The surface this antibody covers on its target, an MmpS family membrane protein from Micromonosporaceae, is made mostly of β-strands and an adjoining loop. It offers exposed backbone, an aromatic ring and several polar side chains.

Target sequence: MKRVMATVLIGATVLLSGACGSGDGGKHGEITYEVSGESGATADVTRVLPPEEGGNSSVTFAAQKLPLSQNARISKGTFEVRATASKGAATCRIVVDGKEADKRTGAPGKEVTCKATVAES

Starting antibody Fv, heavy and light variable domains: VH: QVQLVQSGGEVKKPGASVKVSCKASGYTSTKFAISWVRQAPGQGLEWMGWINPSSGKTNYEQKFQGRVTMTTDTSTGTAYMELRSLTSDDTAVYYCARSLAYGTGSDYPSALAVWGQGTTVTVSS VL: DIQLTQSPDSLAVSLGERATINCKSSQSDKYLYFGWYLIAWYQQKPGQPPKLLIYWANQQASGVPDRFSGSGSGTDFTLTISSLQAEDVAVYYCQQGYRKHLTFGGGTKVDIK

Structure prediction before any mutation:
Amino acid sequence: MKRVMATVLIGATVLLSGACGSGDGGKHGEITYEVSGESGATADVTRVLPPEEGGNSSVTFAAQKLPLSQNARISKGTFEVRATASKGAATCRIVVDGKEADKRTGAPGKEVTCKATVAES
Amino acid sequence: QVQLVQSGGEVKKPGASVKVSCKASGYTSTKFAISWVRQAPGQGLEWMGWINPSSGKTNYEQKFQGRVTMTTDTSTGTAYMELRSLTSDDTAVYYCARSLAYGTGSDYPSALAVWGQGTTVTVSS
Amino acid sequence: DIQLTQSPDSLAVSLGERATINCKSSQSDKYLYFGWYLIAWYQQKPGQPPKLLIYWANQQASGVPDRFSGSGSGTDFTLTISSLQAEDVAVYYCQQGYRKHLTFGGGTKVDIK
């Protein structure tokens, strides 16, 4: 009468192994940025890298499906994400090395900007 | 809704040239880099090059250097690909495709989010 | 330059079962500042242009069903169809950018068993 159970386990508990993917070797300057909005909205999302990483590196991704979660990595400087939702308000969020660095919600139809600074290691 | 509409199919003789057009709907669509990709009958996708209308820069796959010219007319939202010195190996469907992104950093490759319907070019003697 | 090897060349999968397509690159993506990996996946049905499914290795494009997912890192990438549907019969291509050039894999034909 035993052994039954160990287990169970739901694949969902896989724990988001992605959450654990930031092992020791890659933890400096790892950015996750997120954009969310109301159901069915899309957003134009602009990613701005700091001058120290390539100056004037502004790239806009049009009509991105929300919610959006993307990764980036910089060695130092200020990272920006800007978003304008197709309807309603957009919320941006930046996580640096596993810790939230910025989160903002814009007015409906207006661009929202989140920023995070990564110190030199 | 952005669409890319290409010029109609063409039949060419070896040695001729072909110029395919690709018109984007909406005037803001002239911001995005355009790639040209071809597919011979029964074969896979072959990238030929891209043009960035914001910078005017082109990058051509080595196989096509010297035979291809890619241009844009931003006033009409139209991209063009001209392939010269055609041989039967150039028989293919030619697609234009728009990148996901634009801006100063879009000189780097990105995914191709919007595709034209394709233009069949047949080269036969 | 970059070579992308897809495997298998074709596969047959029963409806509702999982299909897995692999793509191996001869080089890691070296362009850090536009994302970690520039791998994209496309679906192409006969007589149609390719359709973008996945970009940046694991991001679904707009309008793509949740059963399509991408994963992988370094040189090894995977497209997974978690529960194959009849409309998923197609050829699938991976694509990577490197040094401002794009490269497509050779394609994988997916059929229903």

Residues are numbered sequentially along each chain, not by an antibody convention. At the start, heavy CDR-H3 pairs with the backbone of target S58 and T60 and lies against target F61, while the light chain reaches target R47, Q64, Q70 and A72. Every structure and outcome here is computed rather than measured. Each step is made on the best design so far and compared with it.

## Step 1: heavy F32I

Heavy F32, in CDR-H1, rests against target A62. Can branched isoleucine stand in for the ring?

Prediction: The change is predicted to destabilize the complex and is dropped. No reliable pose emerges, so the cause is uncertain, but ring shape may matter beyond simple hydrophobicity.

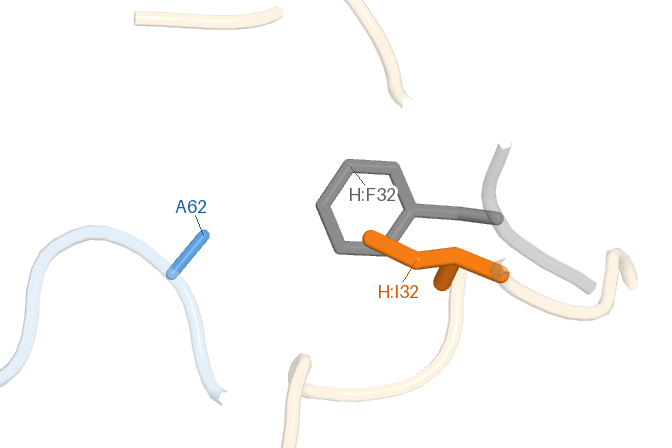
Heavy F32I near target A62, with the old side chain gray, the new one orange and the target's residues blue. Throughout, dashed lines are the polar contacts of just the one model drawn; some don't hold up in repeat predictions, and the text doesn't count them.

## Step 2: light Y33R

Light Y33, in CDR-L1, only grazes target L49, E53 and R73. What happens with a long, positive side chain here?

Prediction: Predicted binding is stronger, and the change is kept. The pose shifts, and arginine lies against target E52 and E53. Its charge probably suits this acidic patch, although no salt bridge shows in this pose.

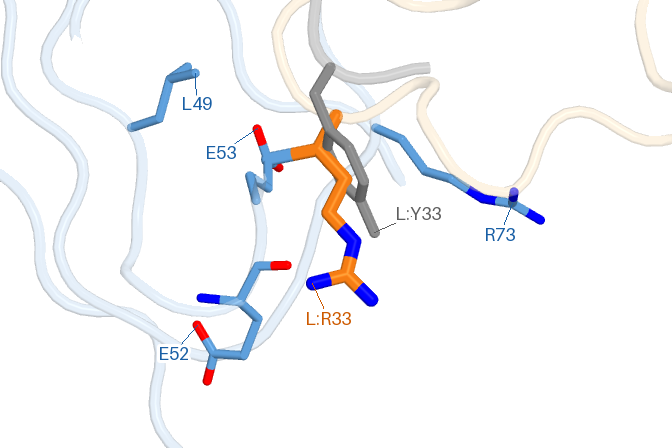
Light Y33R with target L49, E52, E53 and R73.

## Step 3: heavy Y102K

Heavy Y102, in CDR-H3, packs against target T60, and their backbones share a hydrogen bond. Can lysine do the same job?

Prediction: This variant is expected to be a weaker binder, so tyrosine stays. It has no dependable pose. Lysine has the same backbone groups, which suggests that the side chain matters too.

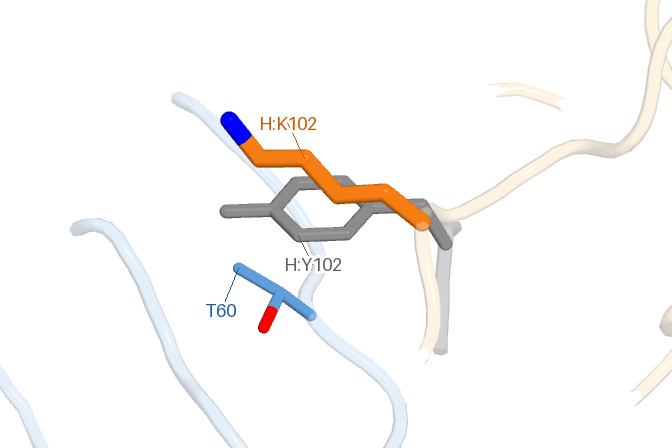
Heavy Y102K beside target T60.

## Step 4: heavy Y102L

Leucine offers an uncharged, hydrophobic replacement for heavy Y102. Is that what the contact with target T60 calls for?

Prediction: Leucine is predicted to diminish binding sharply and is set aside. Again the antibody cannot be placed with confidence. Hydrophobicity alone seems insufficient.

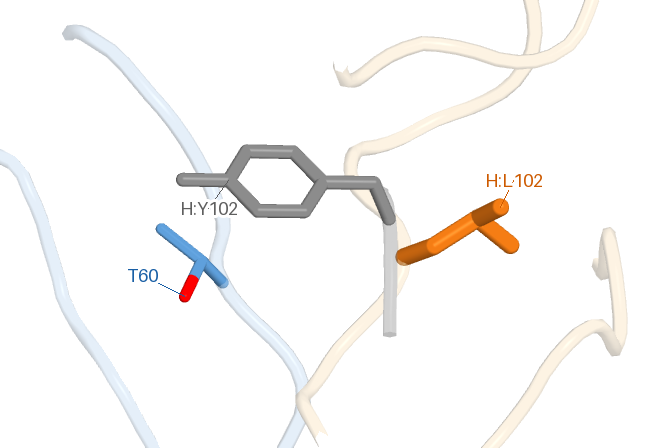
Heavy Y102L beside target T60.

## Step 5: heavy Y102Q

Glutamine is neutral and, like the hydroxyl of heavy Y102, can form hydrogen bonds. How does it fare against target T60?

Prediction: The variant is predicted to bind worse, has no trustworthy pose and is discarded. Charged, aliphatic and polar replacements all lack a flat ring, which may help hold CDR-H3 against the target strand.

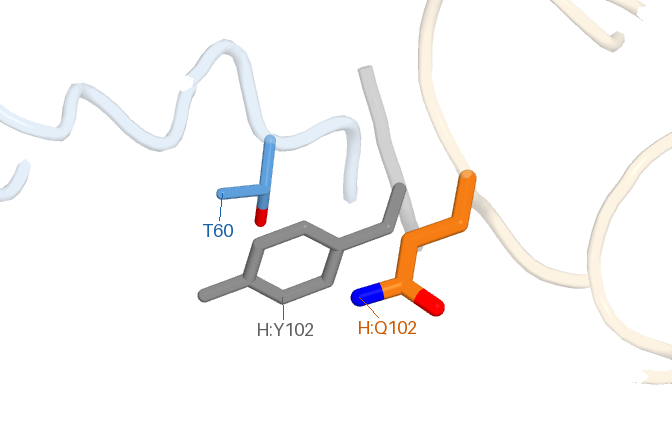
Heavy Y102Q beside target T60.

## Step 6: light Q59N

Light Q59, a framework residue, now packs against target Q70. What follows from shortening it by one carbon?

Prediction: Asparagine is predicted to stabilize the complex and is carried forward. It hydrogen-bonds to the backbone of target N71. Light Y55 gains a hydrogen bond to target Q70, light W56 trades target Q70 for target V59, and light W36 leaves target E30. The shorter amide may be better placed to meet the backbone.

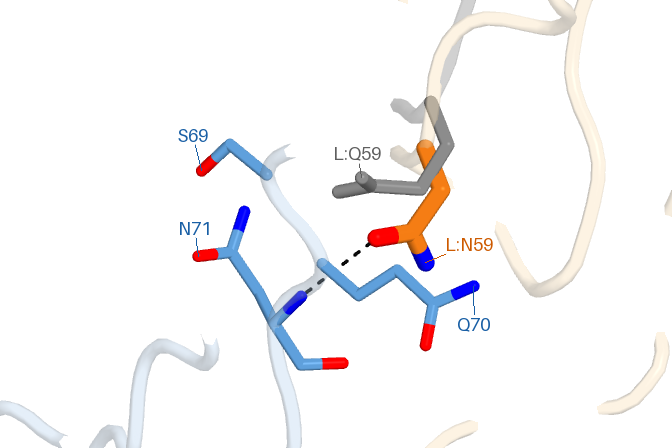
Light Q59N with target S69, Q70 and N71.

## Step 7: heavy Y102K

With light N59 in place, heavy Y102 keeps its packing and backbone bond to target T60. How does lysine do in this setting?

Prediction: Predicted binding is much weaker, with no settled pose, and tyrosine remains. The light-chain gain does not appear to make the ring dispensable.

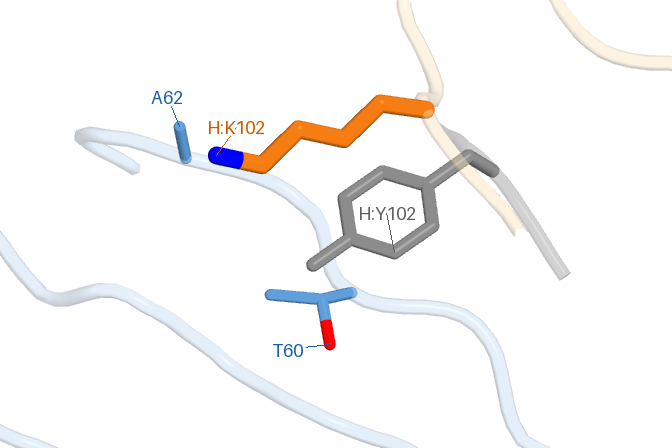
Heavy Y102K with target T60 and A62.

## Step 8: light N58T

Light N58, in the framework, brushes target E30 and N71. Does a small, branched threonine alter things?

Prediction: Binding is predicted to be about the same, and asparagine is retained. Threonine merely skims target N71. Both side chains probably sit too far from the target in this pose to contribute much.

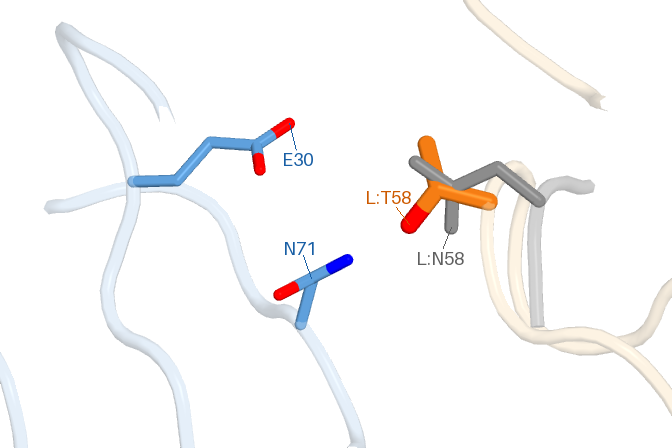
Light N58T with target E30 and N71.

## Step 9: light N59L

Light N59 hydrogen-bonds to the backbone of target N71. What does leucine, similar in size but nonpolar, do there?

Prediction: The change is predicted to destabilize the complex severely and is rejected. In a shifted pose, leucine packs against target L68 and Q70. Light Y55 moves from target Q70 to Q64, light W56 returns from target V59 to Q70, and heavy Y27 loses target A62. The added packing apparently cannot make up for the lost hydrogen bond and the rearrangement.

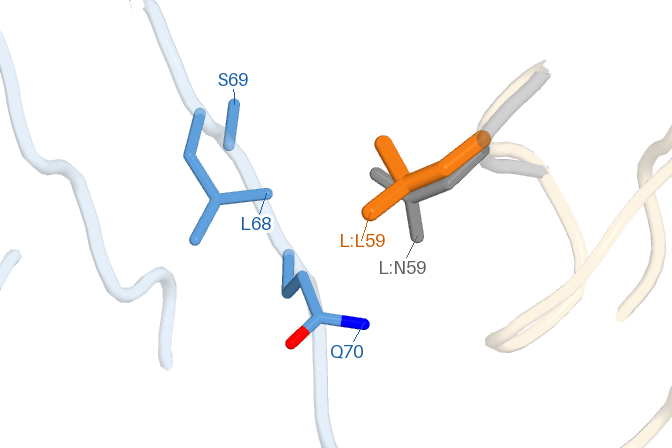
Light N59L with target L68, S69 and Q70.

## Step 10: light Y37D

Light Y37, a framework residue, leans on target R73. What comes of swapping its ring for a short acid?

Prediction: Aspartate is predicted to boost binding and is kept, yet it makes no lasting target contact. Light W36 now meets target V59, and light N58 packs against and hydrogen-bonds to target N71, while heavy F32 loses target A62. Removing bulk may let the neighbors settle, and negative charge may suit a surface bearing target R47 and R73.

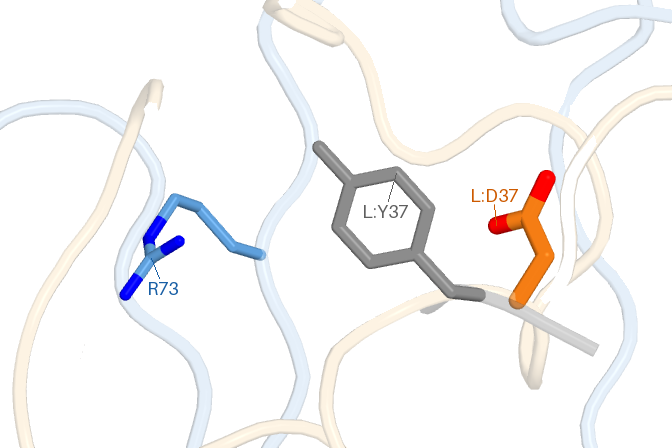
Light Y37D near target R73.

## Step 11: heavy Y102K

In the design carrying light D37, heavy Y102 still lies on target T60, backbone bonded to backbone. What is the effect of lysine now?

Prediction: The variant is expected to be a far weaker binder and is not kept. Its pose is again unreliable, so the preference for tyrosine seems to outlast the light-chain changes.

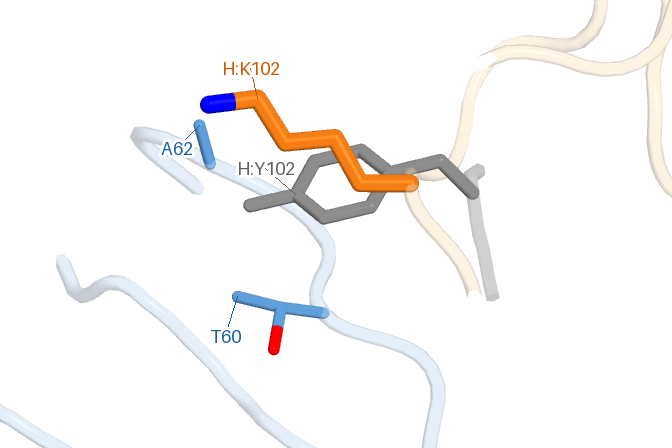
Heavy Y102K with target T60 and A62.

## Step 12: light Y55N

Light Y55, in CDR-L2, packs against target F61 and hydrogen-bonds to target Q70. How does a much smaller amide compare?

Prediction: The design is predicted to bind better, and asparagine is adopted. It hydrogen-bonds to target Q64 as the pose shifts. Heavy F32 regains target A62, heavy L100 forms a backbone-to-backbone bond with that same residue, and light R33 makes a salt bridge with target E53. Light W36 loses target V59, light W56 loses target R47, and light N58 gives up its bond to target N71. The smaller side chain may let both chains seat more favorably.

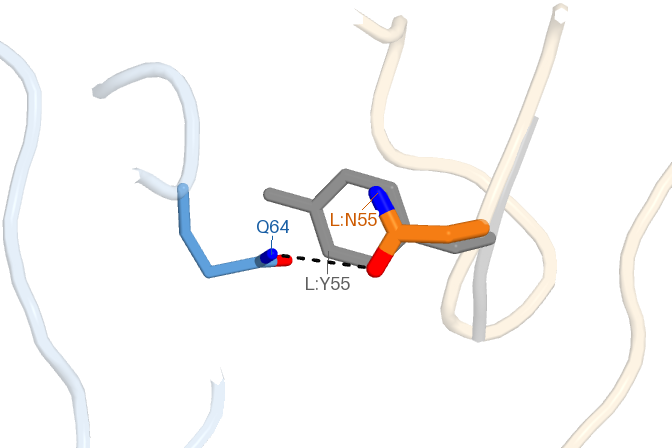
Light Y55N beside target Q64.

## Step 13: heavy Y102K

Through that shift, heavy Y102 has kept its packing and backbone bond to target T60. Does the new pose accommodate lysine?

Prediction: Lysine is predicted to diminish binding greatly, and tyrosine stays. This time lysine preserves both interactions with target T60, but the pose moves. Heavy L100 and light L38 lose target F61, and light D37 loses a salt bridge it has by now formed with target R47. Light W36 picks up target R47, and light W56 reaches target L68. The ring may therefore position the surrounding interface as well as making its own contact.

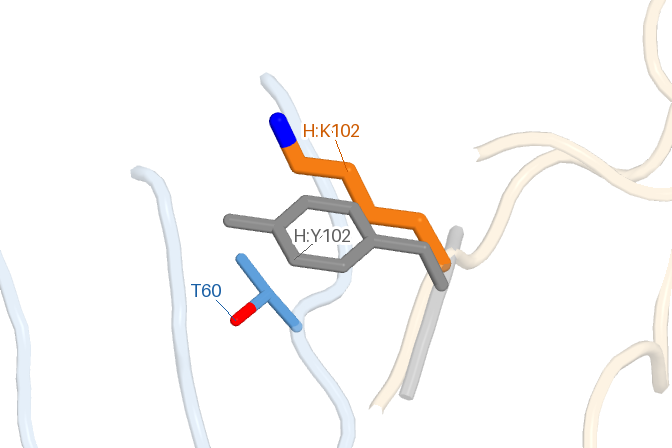
Heavy Y102K beside target T60.

## Step 14: heavy F32L

Heavy F32 again rests on target A62. Can leucine, which branches farther from the backbone than isoleucine, fill the space?

Prediction: Predicted binding is weaker, so phenylalanine remains. Leucine has no stable target contact, heavy L100 loses target F61, and the salt bridge between light R33 and target E53 disappears. Both aliphatic replacements may lack the ring's reach or shape.

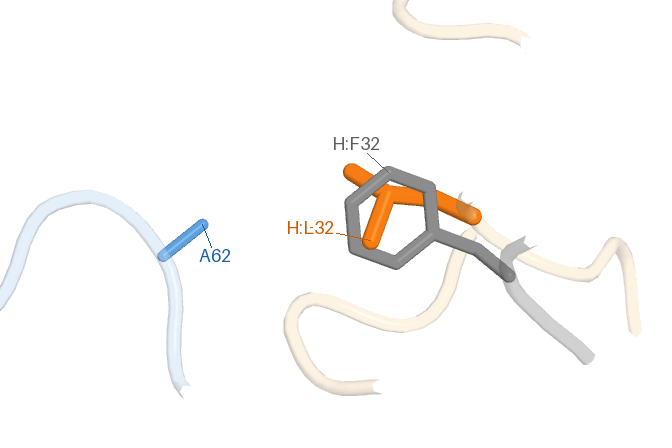
Heavy F32L near target A62.

## Step 15: light N59H

Light N59 now packs against target Q64 and K65 and hydrogen-bonds to the backbone of the latter. What about histidine, a polar ring?

Prediction: Histidine is expected to give a weaker binder and is dropped. It keeps the backbone bond and packs against target K65 and L68, but the pose shifts. Light L38 loses target F61, and light W56 gains target L68 while losing target Y33 and its backbone bond to target Q70. Taken with glutamine and leucine, this suggests the position suits a side chain that is both small and polar.

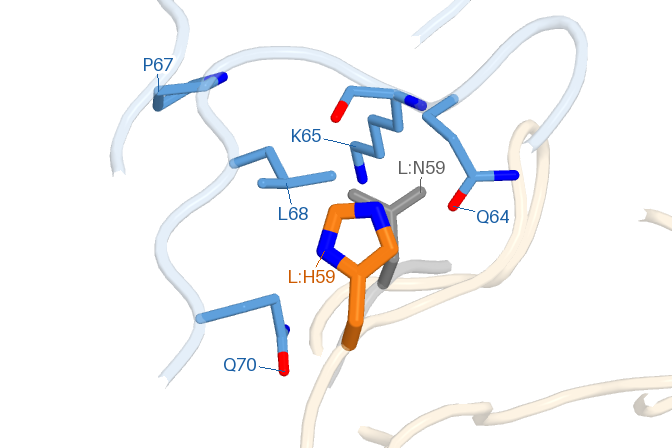
Light N59H with target Q64, K65, L68 and Q70.

## What this target wants

The best design overall carries light Y33R/Y37D/Y55N/Q59N and the original heavy chain. It is predicted to bind far better than the start, with a confidently modelled interface.

Final sequence: VH: QVQLVQSGGEVKKPGASVKVSCKASGYTSTKFAISWVRQAPGQGLEWMGWINPSSGKTNYEQKFQGRVTMTTDTSTGTAYMELRSLTSDDTAVYYCARSLAYGTGSDYPSALAVWGQGTTVTVSS VL: DIQLTQSPDSLAVSLGERATINCKSSQSDKYLRFGWDLIAWYQQKPGQPPKLLINWANNQASGVPDRFSGSGSGTDFTLTISSLQAEDVAVYYCQQGYRKHLTFGGGTKVDIK

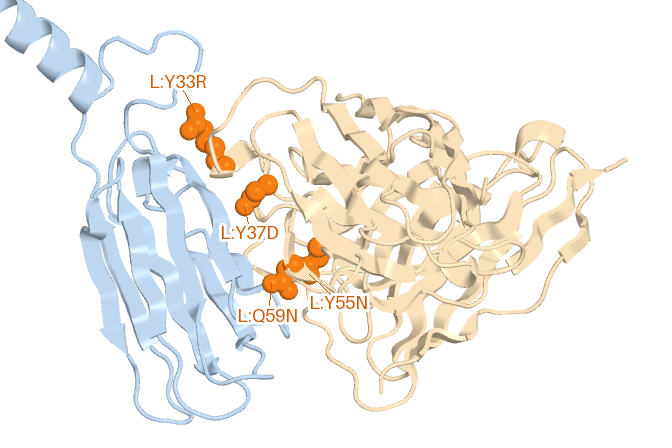
The whole final complex, with the target pale blue, the binder pale orange and side chains that differ from the start as orange spheres.

The predictions favor a CDR-H3 that pairs with the target's backbone, through heavy L100, Y102 and T104 at target A62, T60 and S58, respectively. They favor aromatic rings at heavy 102 and 32, where every nonaromatic replacement tried is predicted to bind worse. Target F61 is covered by heavy L100 and A101 and light L38 and W56, hydrophobic residues whose individual contributions are untested.

On the light chain, the predictions favor complementary charges and compact amides. Light R33 pairs with target E53, and light D37 with target R47. Light N55 bonds to target Q64, and light N59 to the backbone of target K65. At light 58, threonine makes little difference in the pose where it is tried.

The changes to avoid, by these predictions, are removing either of those heavy-chain rings, restoring tyrosine at light 33, 37 or 55, and putting a nonpolar or larger side chain at light 59.